The target was kynurenine formamidase from Methanococcus, and the sequence used may represent a single domain of the protein. The binder was a 63-residue minibinder.

Target sequence: MVEERIINLSHEIKNFVYPNDPEFIVKTKKNGKYSVSELNMGVHTGTHIDYPMHVGLTNEKFENVFGKGYCVSLENMNDFFKNAPKNLEILLIKTDFSKYWEDPEYFEKECDIENHVEKLISMNLKAVGIDCCSIGNFSVHEKLLSSKIKIIENMKNLEILENKTFKFFGFPLNIEKIDGSPINAVAFL

Starting binder sequence: MKPKYSISVRLSDDGKFWIVDLRLNDDGTTEHFTFLFDNDPEGREYLDEFLREARRVIRARNQ

The site lay mainly on β-strands of the target. It comprised an aromatic patch (Phe66, Phe169, Phe171 and Phe188) and the neighbouring Ile6, bordered by polar and charged residues such as Glu4, Arg5, Asn8, Lys61 and Lys167. The starting binder covered this surface with a helix and three strands.

All structures and effects described here came from computation, and none was measured by experiment. Each mutant was made from, and compared with, the best design up to that point, termed the baseline.

## Mutant 1: positions 35 and 50

The binder received tyrosine in place of Phe35 and glutamine in place of Phe50. Phe35, on the third strand, had packed against target Phe171, while Phe50, on the helix, had lain against target Phe169, Phe171 and Phe188. The pair appeared to hurt predicted binding severely and was discarded.

The mutant could not be placed on the target with confidence. Both mutations brought polar groups to an aromatic surface, where burying them without hydrogen-bond partners would be costly, but their effects could not be separated.

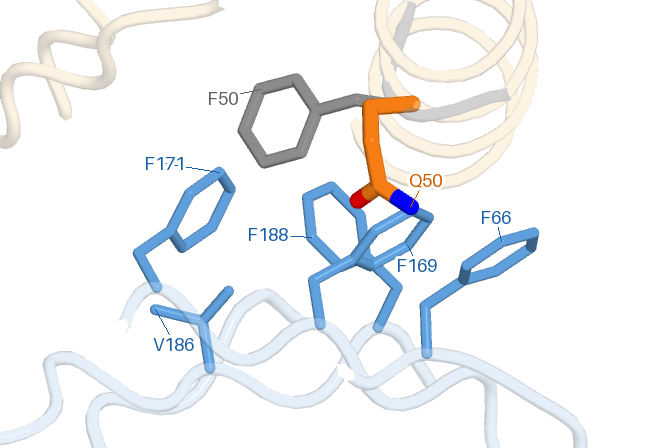
Glutamine in place of binder Phe50, laid onto the baseline pose near target Phe169, Phe171 and Phe188, with the old side chain gray, the new one orange and target residues blue. Each close-up shows one of several predicted models, with close polar atoms joined by dashes; the discussion ignores those that don't recur across predictions.

## Mutant 2: position 7

Methionine was introduced in place of Ile7, a first-strand residue with no consistent contact with the target. The computed verdict was a gain, and the mutant became the baseline.

Met7 likewise made no lasting contact, although binder Arg61 acquired a hydrogen bond to the backbone of target Glu4. The flexible methionine may have altered packing within the binder, but the contacts offered no direct explanation.

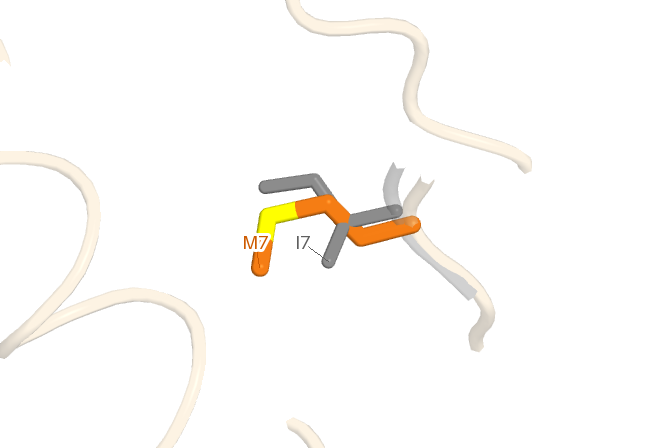
Methionine in place of binder Ile7, with no target residue near enough to be drawn.

## Mutant 3: position 37

This mutant carried leucine in place of Phe37, which had packed from the third strand against target Phe171. The computed outcome was negative for binding, and Phe37 was retained.

Leu37 still reached Phe171. A smaller aliphatic side chain probably covered the target ring less well than phenylalanine had.

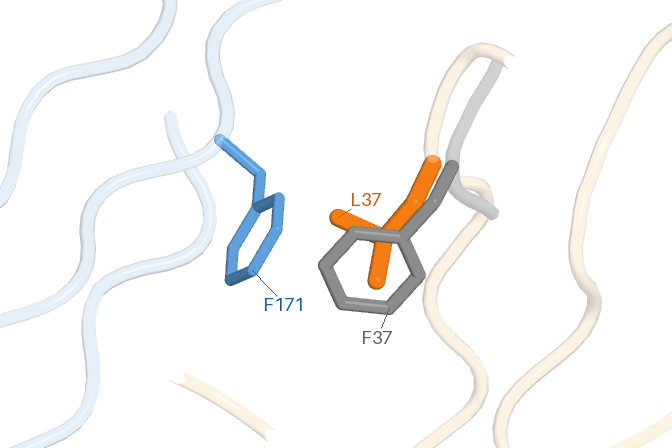
Leucine in place of binder Phe37, beside target Phe171.

## Mutant 4: positions 32 and 36

Tyrosine was placed at two third-strand positions, in place of His32 and of Leu36. His32 had made no persistent target contact, and Leu36 had only grazed target Phe171. Predicted affinity was raised relative to the baseline, and both mutations were carried forward.

Tyr32 remained clear of the target and Tyr36 still only brushed Phe171, while the hydrogen bond from binder Arg61 to the target Glu4 backbone disappeared. The contacts therefore did not account for the gain. Tyrosine is well suited to β-strands and may have stabilized the binder's sheet, although neither mutation was tested alone.

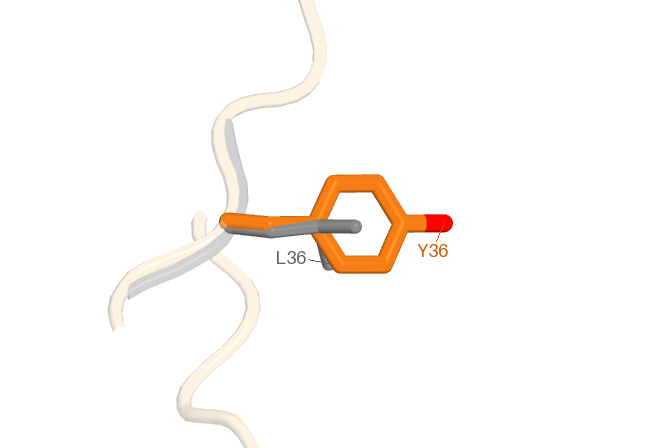
Tyrosine in place of binder Leu36, with no target residue within drawing range.

## Mutant 5: position 57

Tyrosine was introduced in place of Val57, a helix residue that had nestled among target Glu4, Arg5, Ile6 and Phe188. In comparison with the baseline, this binder showed a large loss of predicted affinity and was set aside.

No reliable bound arrangement emerged. The space occupied by valine was probably too confined for a phenol ring, which could have held the helix away from the target.

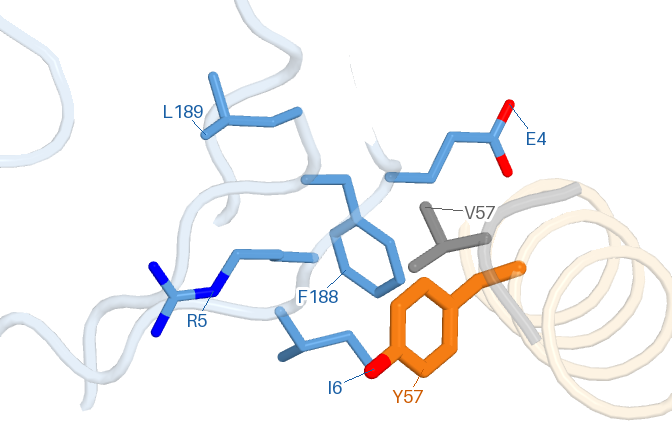
Tyrosine in place of binder Val57, near target Glu4, Arg5, Ile6 and Phe188.

## Mutant 6: position 50

Isoleucine was tested in place of Phe50, the helix residue resting on target Phe169, Phe171 and Phe188. On evaluation it appeared to hurt modelled binding badly, and the baseline stood.

Ile50 touched the same target residues, and binder Glu49 gained packing against target Lys167. However, binder Tyr46, one helical turn away, lost its packing on target Asn64 and Phe169 and its hydrogen bond to the Gly170 backbone. Hydrophobicity alone thus seemed insufficient at position 50. The flat phenyl ring probably set how the helix sat on the patch, a reading also consistent with mutant 1.

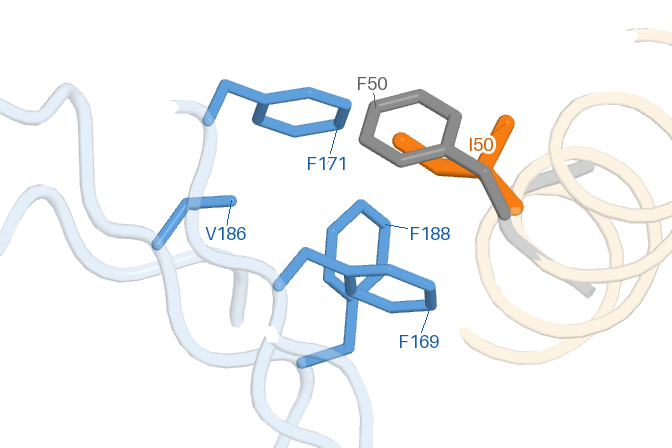
Isoleucine in place of binder Phe50, facing target Phe169, Phe171, Val186 and Phe188.

## Mutant 7: position 57

Alanine was put in place of Val57, which had contacted target Glu4, Arg5, Ile6 and Phe188. The mutation appeared to weaken predicted binding greatly and was not kept.

As with tyrosine, the complex could not be modelled confidently. Alanine presumably left a gap where tyrosine had caused crowding, so the two results together suggested a recess closely matched to the size of valine.

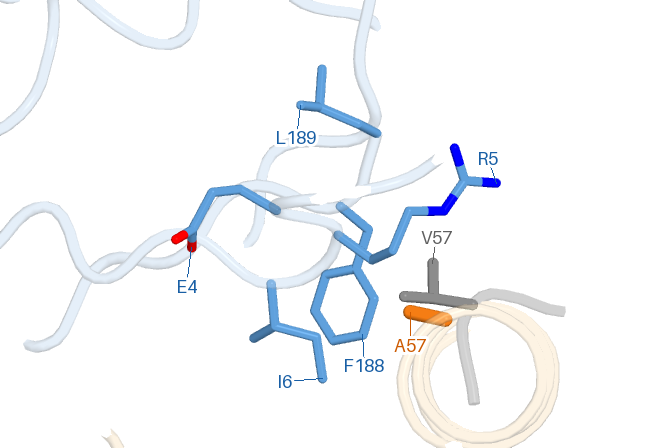
Alanine in place of binder Val57, near target Glu4, Arg5, Ile6 and Phe188.

## Mutant 8: position 61

The binder was given tyrosine in place of Arg61, which lay at the end of the helix, close to the like charge of target Arg5. The computed verdict was a large loss, and arginine was retained.

Tyr61 packed on target Val2, and binder Phe33 and Phe37 gained contacts with target Val186 and Phe66, respectively. Binder Tyr46, meanwhile, lost its contacts with target Asn64 and Phe169 and its hydrogen bond to Gly170. Removing an apparent charge repulsion thus brought no net benefit, possibly because the new ring shifted the binder at the expense of Tyr46.

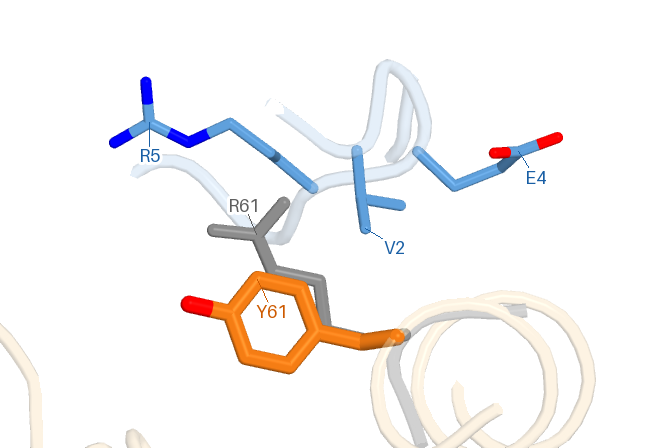
Tyrosine in place of binder Arg61, near target Val2, Glu4 and Arg5.

## Mutant 9: positions 49 and 54

Valine was introduced in place of both Glu49 and Ala54 on the helix. Glu49 had packed against target Phe66 and Phe169, and Ala54 against target Phe188. The computed outcome was strongly negative for binding, and neither mutation was adopted.

Val49 kept Phe169 but no longer reached Phe66, which binder Phe37 now touched, and Val54 stayed on Phe188. Binder Tyr46 again lost its hold on target Asn64, Phe169 and Gly170. The shorter reach at 49, the added bulk at 54 and the low helix propensity of valine could each have contributed.

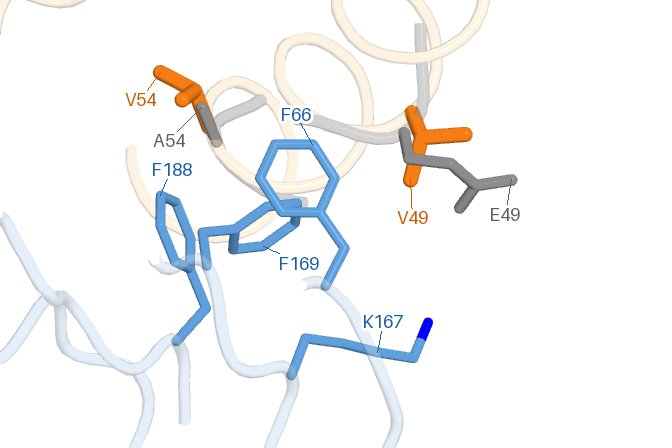
Valine in place of binder Glu49 and Ala54, with target Phe66, Lys167, Phe169 and Phe188.

## Mutant 10: positions 35 and 46

This mutant combined leucine in place of Phe35 with phenylalanine in place of Tyr46. In the baseline, Phe35 had touched target Phe171 and Val186. Tyr46 had packed on target Asn64, Phe66, Phe169 and Phe171 and hydrogen-bonded to the Gly170 backbone. Predicted affinity was sharply lowered, and the baseline was unchanged.

Phe46 preserved the packing but, lacking a hydroxyl, not the hydrogen bond. Leu35 kept Phe171 and lost Val186, which binder Phe33 picked up, and binder Glu31 formed a hydrogen bond to target Asn8. The missing hydroxyl was a plausible cause, although the smaller side chain at 35 could equally have mattered.

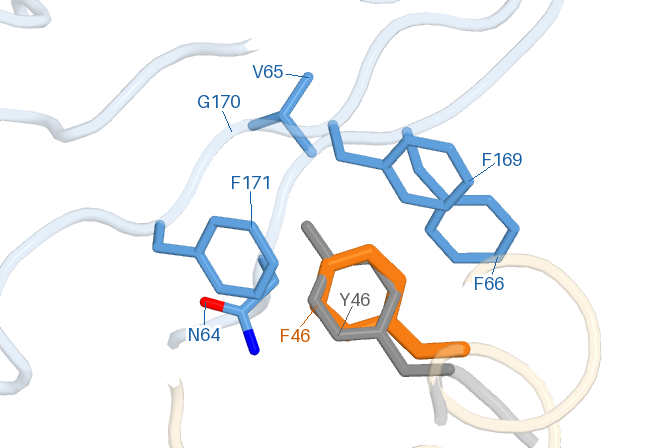
Phenylalanine in place of binder Tyr46, among target Asn64, Phe66, Phe169, Gly170 and Phe171.

## Mutant 11: position 33

Leucine was introduced in place of Phe33, a third-strand residue that had packed against target Asn8. Compared with the baseline, this binder showed a gain in predicted affinity, and it became the new baseline.

Leu33 maintained the contact with Asn8. Binder Glu31 gained a hydrogen bond to that same residue, and binder Glu42 recovered a salt bridge to target Lys61 that had been present in the starting design. At this polar edge a ring seemed unnecessary, and the smaller leucine may have let Glu31 approach Asn8.

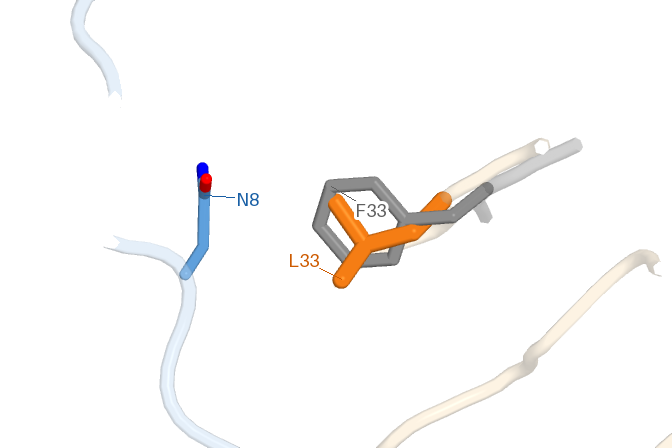
Leucine in place of binder Phe33, beside target Asn8.

## Mutant 12: positions 37 and 50

The binder received tryptophan in place of Phe37 and tyrosine in place of Phe50. Both original rings had touched target Phe171, and Phe50 had also met target Phe169 and Phe188. The combination appeared very damaging to predicted binding and was dropped.

The modelling did not settle on a dependable complex. Both replacements were aromatic, but each added bulk and a polar group that a closely packed, nonpolar patch might not accommodate. Their separate contributions remained unknown.

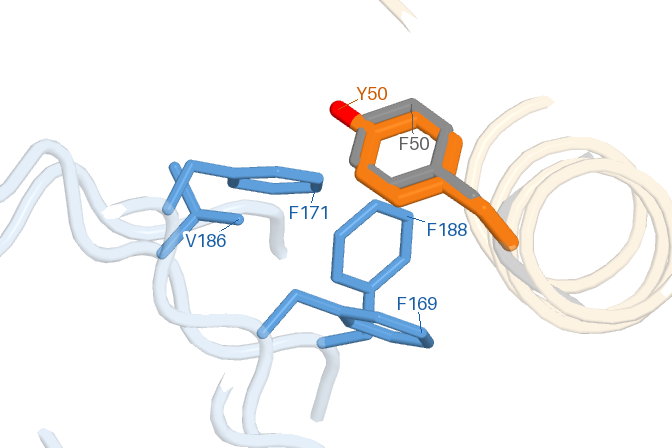
Tyrosine in place of binder Phe50, near target Phe169, Phe171, Val186 and Phe188.

## Mutant 13: positions 54 and 56

Valine was placed in the helix in place of both Ala54 and Arg56. Ala54 had rested on target Phe188, and Arg56 had hydrogen-bonded to the backbone of target Leu189. The pair seemed to hurt computed binding considerably and was not carried forward.

Val54 remained on Phe188, whereas Val56 had no consistent target contact. Binder Thr34 and Phe35 gained contacts with target Asn184, and binder Arg61 formed a salt bridge with target Glu3. Conversely, binder Leu22 left target Ile6, and binder Tyr46 lost its Phe169 packing and Gly170 hydrogen bond, suggesting a displaced binder. Val54 was shared with mutant 9 but never isolated, so the loss of Arg56 remained another possible cause.

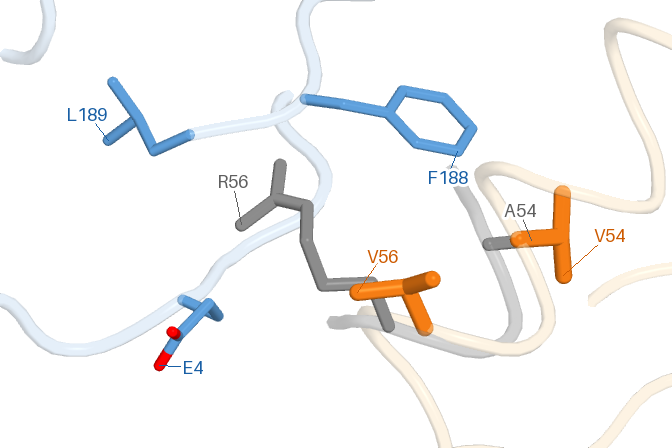
Valine in place of binder Ala54 and Arg56, with target Glu4, Phe188 and Leu189.

## Mutant 14: position 22

Alanine was tested in place of Leu22, which had packed from the second strand against target Ile6. The computed verdict was a loss, and leucine was kept.

Ala22 made no sustained contact with the target. Its methyl group was probably too short to join binder Tyr5, Leu24 and Val57 in enclosing Ile6.

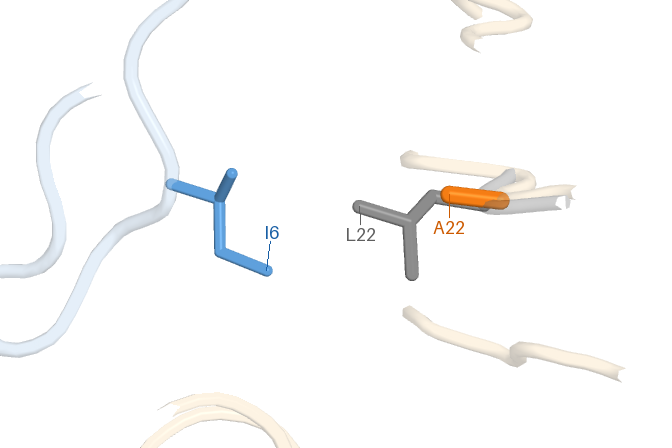
Alanine in place of binder Leu22, near target Ile6.

## Mutant 15: positions 33 and 60

This mutant carried asparagine in place of Leu33 and phenylalanine in place of Ala60. Leu33 had packed on target Asn8, and Ala60, near the end of the helix, on target Glu4. The computed outcome was strongly negative for binding, and neither mutation was retained.

Asn33 hydrogen-bonded to target Asn184 instead of packing on Asn8, and the bond between binder Glu31 and Asn8 was lost. Phe60 still touched Glu4. Binder Arg56 and Arg61 formed salt bridges with target Glu4 and Glu3, respectively, while Arg61 moved away from target Arg5 and lost a hydrogen bond to the Val2 backbone. Polarity at 33, bulk at 60 or both may have rearranged this end of the interface.

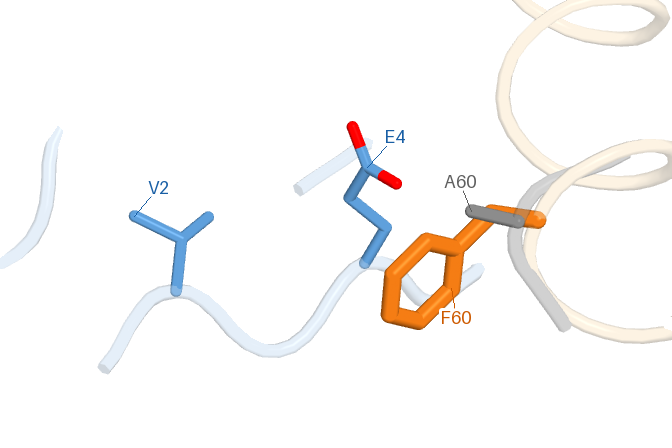
Phenylalanine in place of binder Ala60, near target Val2 and Glu4.

## Final design and requirements of the site

The best design overall was mutant 11, which carried methionine in place of Ile7, tyrosine in place of His32 and Leu36, and leucine in place of Phe33. Its interface was modelled with confidence, and its predicted binding was far better than that of the starting design.

Final binder sequence: MKPKYSMSVRLSDDGKFWIVDLRLNDDGTTEYLTFYFDNDPEGREYLDEFLREARRVIRARNQ

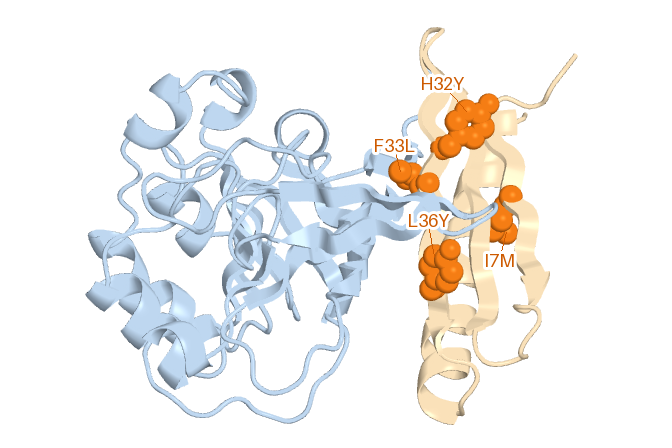
The final complex, with the target pale blue, the binder pale orange and the side chains that differ from the starting design shown as orange spheres.

The predictions favored a close hydrophobic fit to the target's aromatic patch and Ile6. Single mutations supported phenylalanine at binder positions 50 and 37 against the patch, valine at 57 beside target Ile6 and Phe188, and leucine at 22 against Ile6. Binder Tyr46 also appeared central, since every mutant seen to lose its hydrogen bond to the target Gly170 backbone fared much worse. Keeping binder Phe35, Glu49, Ala54, Arg56 and Ala60 was supported only by paired mutations.

At the rim, the predictions favored leucine at 33 against target Asn8 and arginine over tyrosine at 61, despite the nearby target Arg5. The gains all came from strand positions at the edge of the interface or outside it. The models argued against polar groups on the aromatic patch, against resizing the closely fitted side chains, and against new peripheral contacts obtained at the cost of the central packing.